# Nanobody contacts with an ArsR-family regulator

The target is an ArsR-family transcriptional regulator from Listeria grayi.

Target sequence: MDNLSALSKKRLLTFFQALADPIRLDIFLCLLEEKQRRVTENKYHISKSTLSHHIKVLKNAKLIAVQKEGTTHIYSIHPDFKANRELLFTVLKGREETLYEE

Starting nanobody, numbered sequentially rather than by an antibody scheme: QVQLVETGGGLVQAGGSLRLSCATSGFDFYFYLLGWYRQAPGKERELVASIYGDGSTKYADSVKGRFTISRDNAKNTISLEMNSLKPDDTAVYYCNIRSLAHLGTQNWGQGTQVTVSS

A model of the two together, with the target as the first chain:
């Protein structure tokens, strides 16, 4: 398992570039709150092909995993991200602390 | 839907101890802020203690050294150990779970009464 000090610059850029889109960020944050989840284009008012593109970018960055159950796709947080989730936790905690201080 | 049920409240003499527990409907706490709030009659609800997914904690100055917040991820519970209780600790205590991913998203329990007699 790689830690943050072992991540290549290329992998780090891929990680951040994958989340630098409002729809991909929302998909990812919603998955953080659930173990498995279905994702539909209707929520975002986009085409199925556009959703498929977003999913592919998240998959290739190893942020999410996809499992097919019958005709349904189930999405979850990728195991590689779970091993390195402290970076995002630090950002999200800092955001929360800033909003709740007077 | 996240369900929160508080237990452990009651009447206790000053200097006594109580342990509050909050049962949740089960989920990974890592990207959440978990907390206990209290509200005394005629006062605003105030933070008592909170714990982040990394285990770091915050306490109100009035309870530091006397109260301890903890969580048990396997049992899906949040606890507040309250020692050296004072009459000023009398309030309804609420469990709270707040998403770090979606700010503004939070859930409250129904509350449990703690009464500290002198």
């Amino acid at each position: 398992m790689d830690n943050l000090s072992a991540l290549s610059k290329k992998r780090l850029l891929t990680f951040f570039q994958a989340l630098a889109d409002p729809i991909r960020l929302d998909i990812f944050l919603c998955l953080l709150e659930e173990k498995q989840r279905r994702v539909t284009e209707n929520k975002y008012h986009i085409s199925k092909s556009t959703l498929s593109h977003h999913i592919k970018v998240l998959k290739n960055a190893k942020l999410i995993a996809v499992q097919k159950e019958g005709t349904t796709h189930i999405y979850s947080i990728h195991p590689d991200f779970k091993a390195n989730r402290e970076l995002l936790f630090t950002v999200l905690k800092g955001r929360e602390e800033t909003l709740y201080e007077e | 839907q996240v369900q929160l049920v508080e237990t452990g409240g009651g009447l206790v003499q000053a200097g006594g101890s109580l342990r509050l527990s909050c049962a949740t409907s089960g989920f990974d706490f890592y990207f959440y802020l978990l907390g206990w709030y209290r509200q005394a009659p005629g006062k605003e609800r105030e933070l008592v203690a909170s714990i982040y997914g990394d285990g770091s904690t915050k306490y109100a100055d009035s309870v530091k050294g006397r109260f301890t917040i903890s969580r048990d991820n396997a049992k899906n519970t949040i606890s507040l150990e309250m020692n050296s209780l004072k009459p000023d600790d009398t309030a309804v205590y609420y469990c709270n779970i707040r998403s770090l991913a979606h700010l503004g998203t939070q859930n409250w329990g129904q509350g449990t009464q703690v009464t500290v007699s002198s």

All structures and outcomes here are computational predictions, untested by experiment.

## CDR1 and CDR2

The first mutant swaps F31Y and Y52L into the starting template. Binder F31 sits among target L32, F81, R85, L88, F89 and L92, while binder Y52 lies against target F89 and K93 and hydrogen-bonds to E96. If these swaps are made, the binder is predicted to bind far worse. No reliable complex emerges, so the cause is unclear.

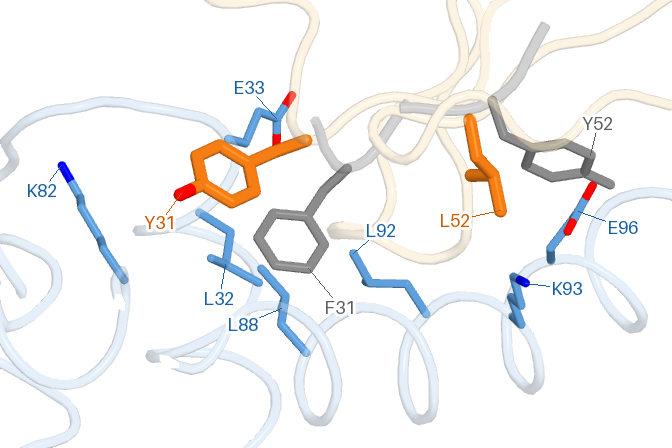
F31Y and Y52L near target L32, L88, K93 and E96, with old side chains gray, new ones orange and target residues blue. Each close-up shows one of several predicted models, with close polar atoms joined by dashes; the discussion ignores those that don't recur across predictions.

Next come F27L, D28E and S56I. Binder F27 has no stable contact, D28 forms a salt bridge with target R85, and S56 hydrogen-bonds to target K93. This set greatly weakens predicted affinity. Its placement is uncertain, and no single swap can be blamed.

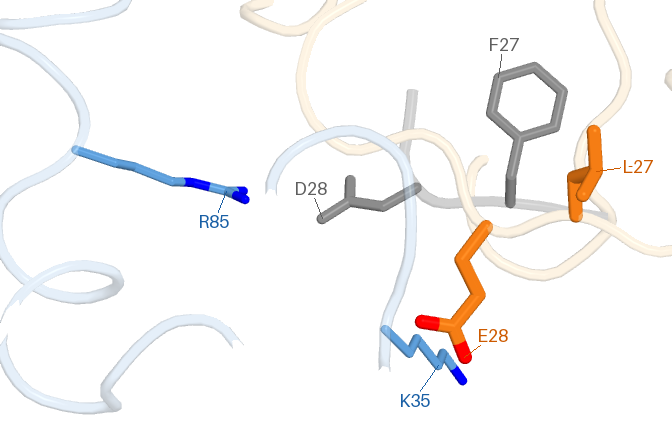
D28E and F27L overlaid on the template's pose, near target K35 and R85.

F31D and Y52E replace the binder rings flanking target F89. Incorporating them is expected to reduce affinity sharply. The complex is unresolved, but burying carboxylates among leucines and beside target E96 is plausibly costly.

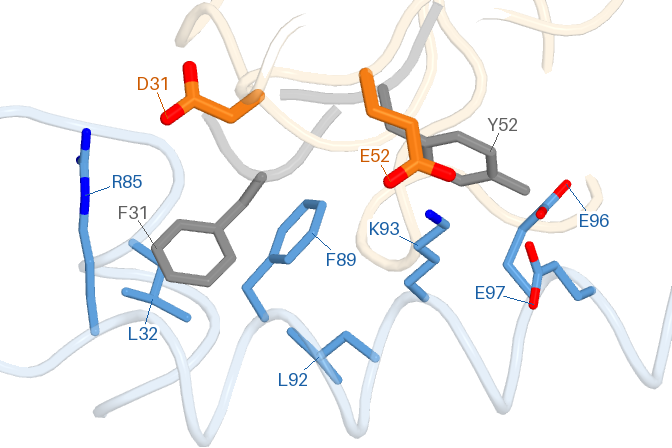
F31D and Y52E overlaid on the template's pose, near target F89, L92 and E96.

F31L and Y52P change the same rings, joined by A101D in CDR3, where alanine touches target L29 and its backbone bonds to target R95. This sequence binds much more loosely in the model, with no dependable pose. Lost aromatic surface and added charge may both contribute. The starting design remains the template.

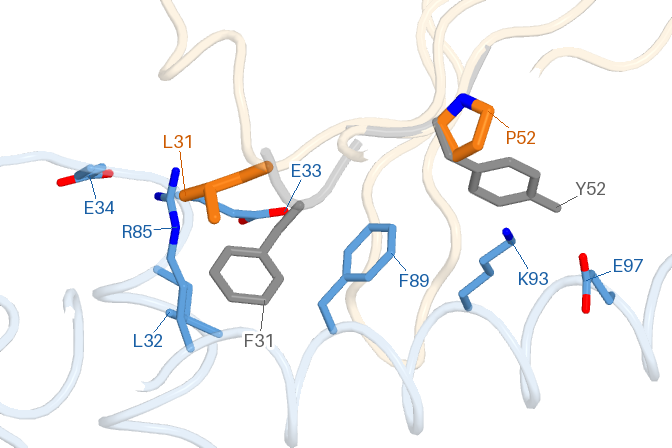
F31L and Y52P overlaid on the template's pose, near target L32, F89 and K93.

## CDR3 and the target's D26–K35 stretch

F27L is now paired with A101I and H102R. Binder A101 touches target L29, while H102 rests on target L29 and C30 and hydrogen-bonds to E33. With these swaps, the binder is predicted to bind better, and the mutant becomes the template. Binder I101 reaches target L29, L32 and E33, and R102 forms salt bridges with target D26 and E33. Binder L27 only grazes the target, but backbone bonds appear from binder G26 and N73 to target K35, and from D28 to target E33. Fuller packing and charge pairing probably help, though the credit cannot be divided.

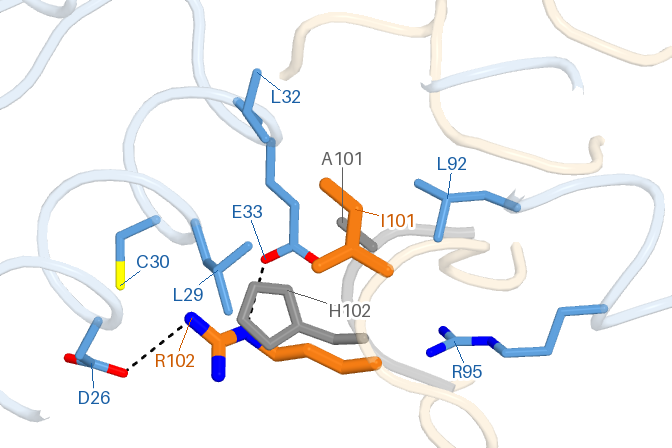
H102R and A101I near target D26, L29, L32 and E33.

D28Y and I101L follow. Binder D28 holds target E33 by the backbone and R85 by charge, while I101 covers target L29 and L32 and bonds to R95. The pair greatly weakens predicted affinity. Tyrosine finds target L32, E34 and K35, and leucine adds target L92. However, the R85 bridge and the template's backbone bonds to E33, K35 and R95 disappear, apparently outweighing the new packing.

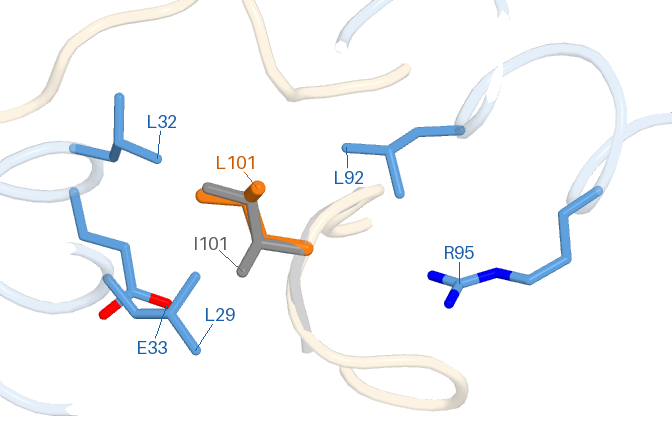
I101L near target L29, L32, L92 and R95.

The next mutant carries Y32F, Y52S and I101V. Binder Y32 and I101 both touch target E33, and Y52 spans target F89, K93 and E96. Incorporating these swaps leaves predicted affinity about the same, and the template stays. Binder F32 still touches target E33, S52 hydrogen-bonds to target K93 and E96, and V101 keeps target L29, L32 and R95. These contacts may compensate for the smaller side chains.

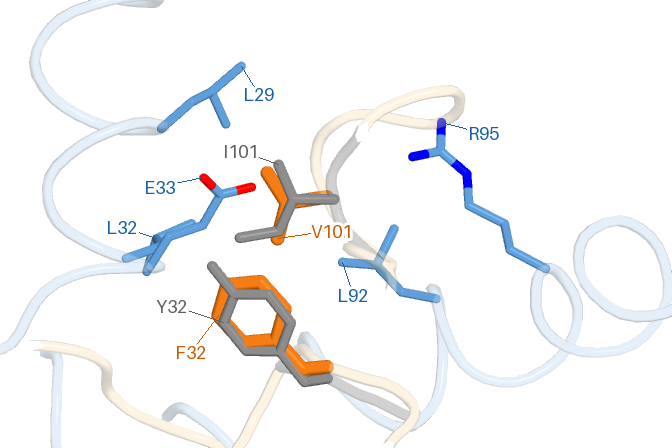
I101V and Y32F near target L29, L32 and E33.

D28E lengthens the acid facing target R85, and L103P replaces a leucine lying on target R95, E96 and L99. This sequence binds more tightly in the model and becomes the template. Binder E28 keeps the aspartate's bonds and adds target E34, while P103 retains target R95 and L99. Binder Y52 loses its bond to target E96. Longer reach or a stiffer CDR3 could explain the gain.

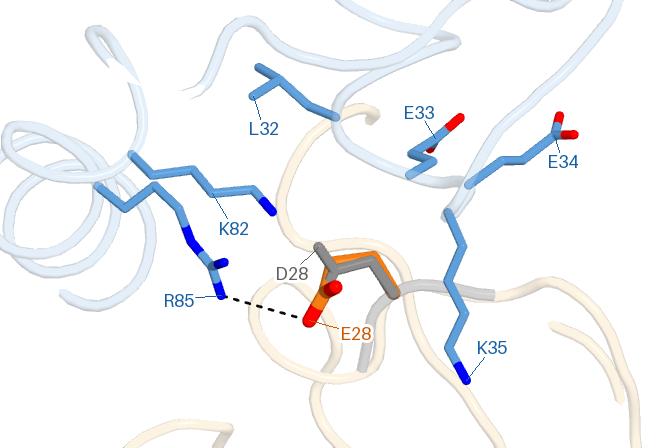
D28E near target E33, E34 and R85.

S99I and R102K alter the serine bonded to target E33 and the arginine bridging target D26 and E33. If both are made, binding is predicted to be far worse, and no trustworthy pose remains. Isoleucine lacks the hydroxyl and lysine offers fewer hydrogen-bonding directions, so either might be responsible.

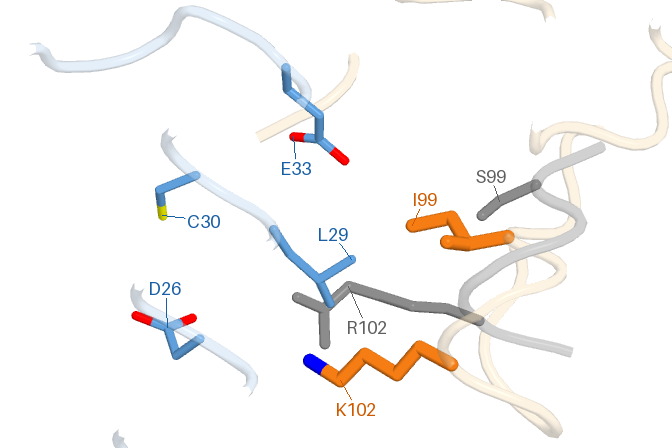
R102K and S99I near target D26 and E33.

## The surface around target L32 and F89

F31Y and Y52L return on the current template, where binder F31 occupies the leucine-rich patch and Y52 touches target F89 and K93 and bonds to E101. Here they leave predicted affinity roughly as is and are not kept. Binder Y31 preserves most of the packing, L52 meets target K93 and E96, and binder L33 and L47 reach target Y100, though binder R98 loses its target contacts. The intervening swaps seem to buffer a pair that the starting design could not tolerate.

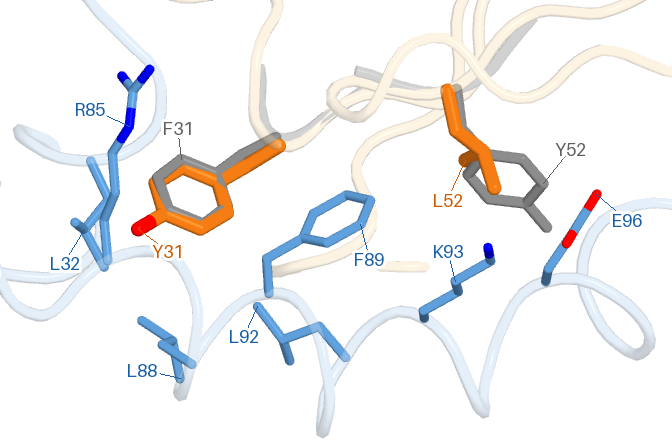
F31Y and Y52L near target L32, F89, K93 and E96.

I101R and R102Y replace the isoleucine on target L29 and L32 and the arginine on target D26 and E33. Incorporating them is expected to reduce affinity greatly. Binder R101 bridges to target E33 but leaves L32, while Y102 only brushes E33 and the D26 bridge vanishes. The position of the positive charge appears to matter.

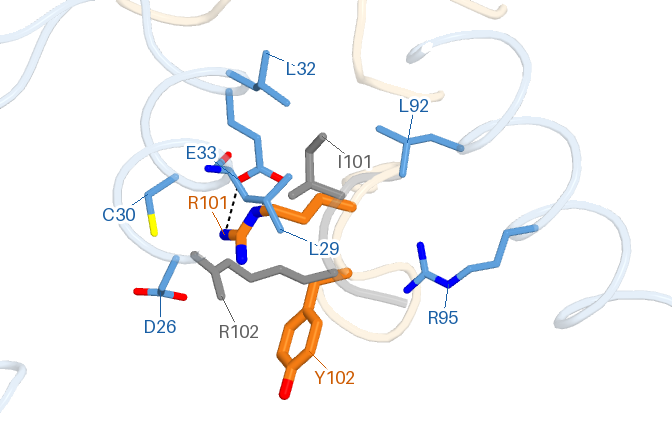
I101R and R102Y near target D26, L32 and E33.

Next are Y30H and L100I. Binder Y30 lies on target R85 and F89, while L100 touches target F89, L92 and E96 and bonds through its backbone to R95. This sequence binds far more loosely in the model. Those contacts all persist, H30 adds a bond to target E86, and binder R102 merely loses packing on target E33. The contacts do not explain so large a drop.

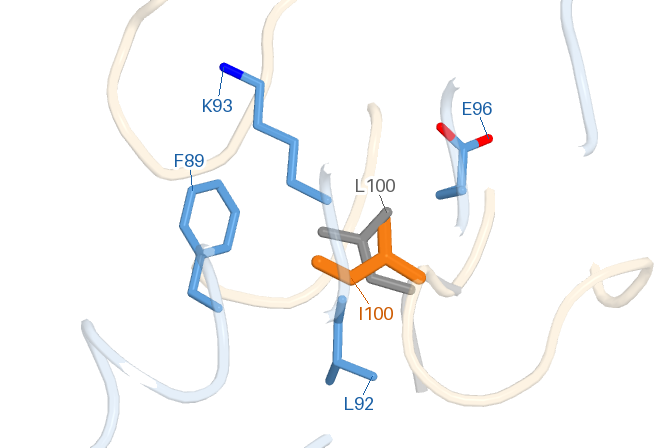
L100I near target F89, L92 and E96.

F31V, L100P and R102N change the binder residues covering target F89 and L92, along with the arginine paired with target D26. If they are made, the binder is predicted to bind far worse, without a credible pose. Reduced packing, a constrained backbone and lost charge are all candidate causes.

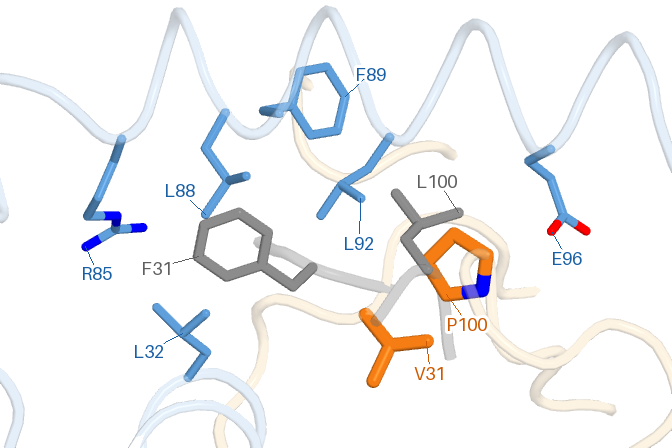
L100P and F31V overlaid on the template's pose, near target L88, F89 and L92.

## Target glutamates E33 and E96

Y32F and L33H are neighbours in CDR1. Binder Y32 rests on target E33 and bonds to its backbone, while L33 scarcely reaches target E96. The pair improves predicted affinity, giving a new template. Binder F32 keeps the packing without the bond, H33 packs against and hydrogen-bonds to target E96, and Y52 regains its own bond there. A polar partner probably suits this carboxylate better than leucine does.

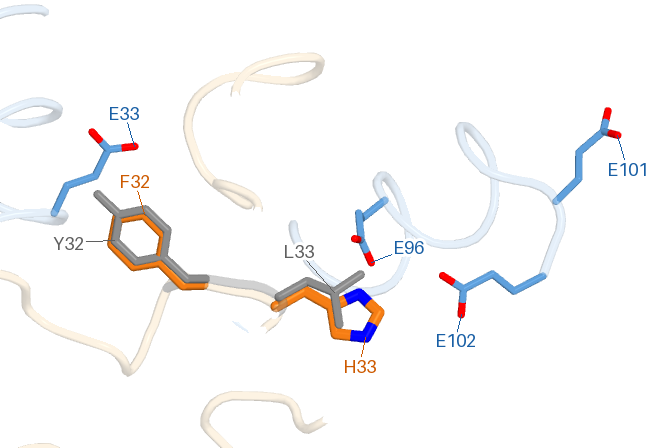
Y32F and L33H near target E33 and E96.

G26D, Y52I and R102L alter the glycine whose backbone pairs with target K35, the tyrosine bonded to target E96, and the arginine bridging target D26 and E33. Incorporating them is expected to reduce affinity sharply. The pose is unreliable, and the loss of polar partners for the target's acids is one possible reason.

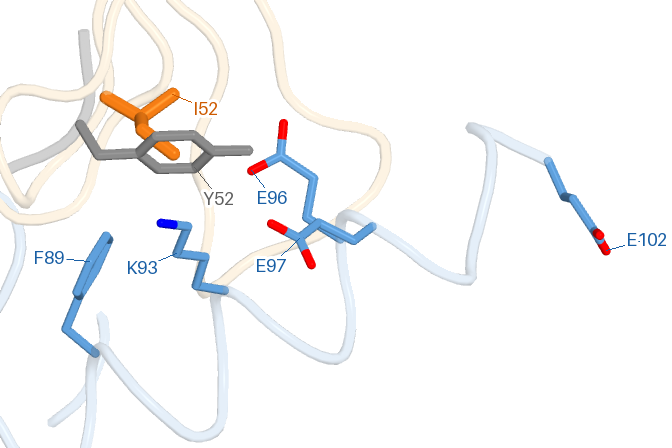
Y52I near target F89, K93 and E96.

Y52W, R98Y and S99F come next. Binder Y52 and R98 both engage target E96, R98 also touches target Y100, and S99 bonds to target E33. This sequence binds much more loosely in the model and has no well-defined placement. Bulky rings may crowd these polar sites.

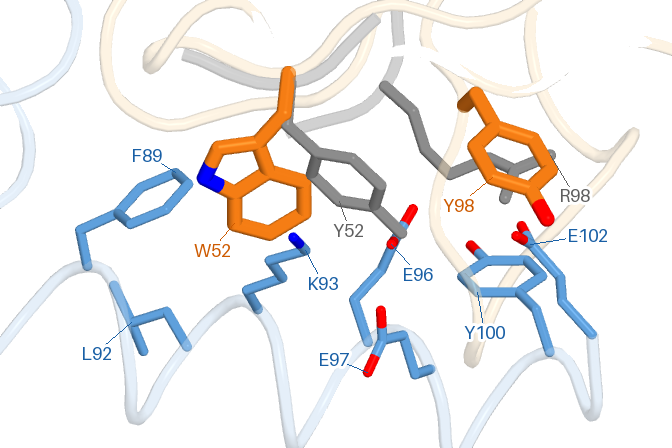
Y52W and R98Y overlaid on the template's pose, near target E96 and Y100.

D54E lengthens the acid paired with target K93, and L100V shortens the leucine touching target F89, E96 and R95. With both, binding is predicted to be far worse. Binder E54 keeps its contacts, whereas V100 gains target L92 but loses E96 and the backbone bond to R95. Position 100 is the likelier cause, and branching near the backbone, shared with isoleucine, may fit poorly.

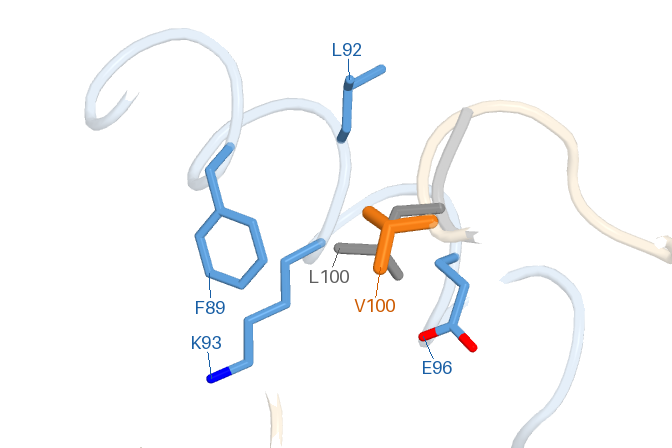
L100V near target F89, L92 and E96.

H33L removes the histidine bonded to target E96, and I101S replaces the isoleucine on target L29 and L32. The pair greatly weakens predicted affinity. Binder L33 hardly touches target E96, and S101 hydrogen-bonds to target L29 and E33 but loses the bond to R95. The new bonds apparently cannot repay these losses and the smaller nonpolar surface.

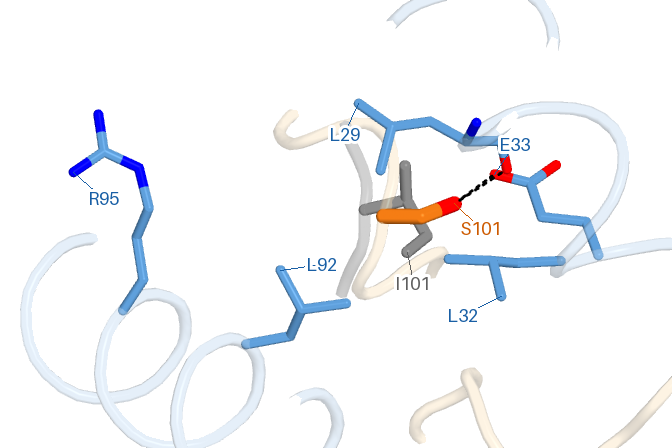
I101S near target L29, E33 and R95.

F32G and H33N replace the binder rings on target E33 and E96. Incorporating them is expected to reduce affinity greatly, and no convincing complex forms. Glycine may both remove packing and loosen CDR1.

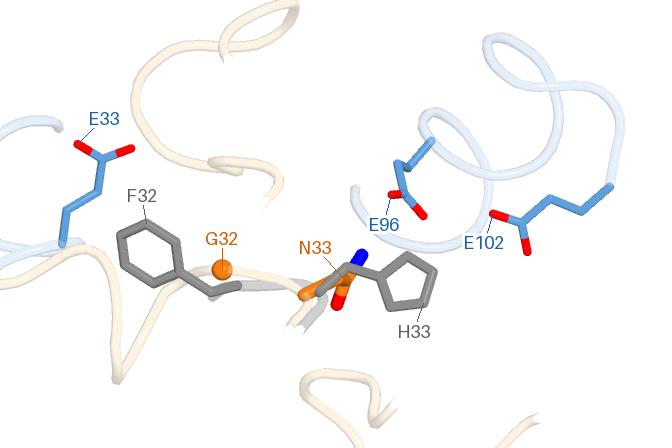
H33N and F32G overlaid on the template's pose, near target E33 and E96.

## The whole interface

The best design carries F27L, D28E, Y32F, L33H, A101I, H102R and L103P. It has a confidently modelled interface and is predicted to bind far better than the start.

Final sequence: QVQLVETGGGLVQAGGSLRLSCATSGLEFYFFHLGWYRQAPGKERELVASIYGDGSTKYADSVKGRFTISRDNAKNTISLEMNSLKPDDTAVYYCNIRSLIRPGTQNWGQGTQVTVSS

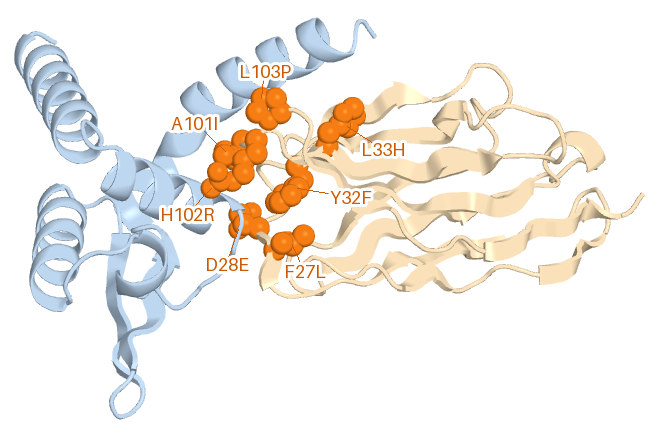
The final complex, with the target pale blue, the binder pale orange and side chains that differ from the start as orange spheres.

Because the swaps come in groups, preferences at single positions are inferences. For the target's nonpolar surface of L29, L32, L88, F89 and L92, the predictions favor aromatic rings at binder positions 30 and 31, leucine at 100, and isoleucine or perhaps valine at 101. Position 52 is more flexible, with serine and leucine tolerated in some backgrounds.

Around that surface they favor complementary polar groups: binder R102 for target D26 and E33, S99 for target E33, H33 and R98 for target E96, and acids at 28 and 54 for target R85 and K93. They also favor keeping the backbone bonds to target E33, K35 and R95. The changes to avoid, according to the predictions, are placing charges on the nonpolar surface, replacing binder R102 or L100, and trading established polar bonds for bulk.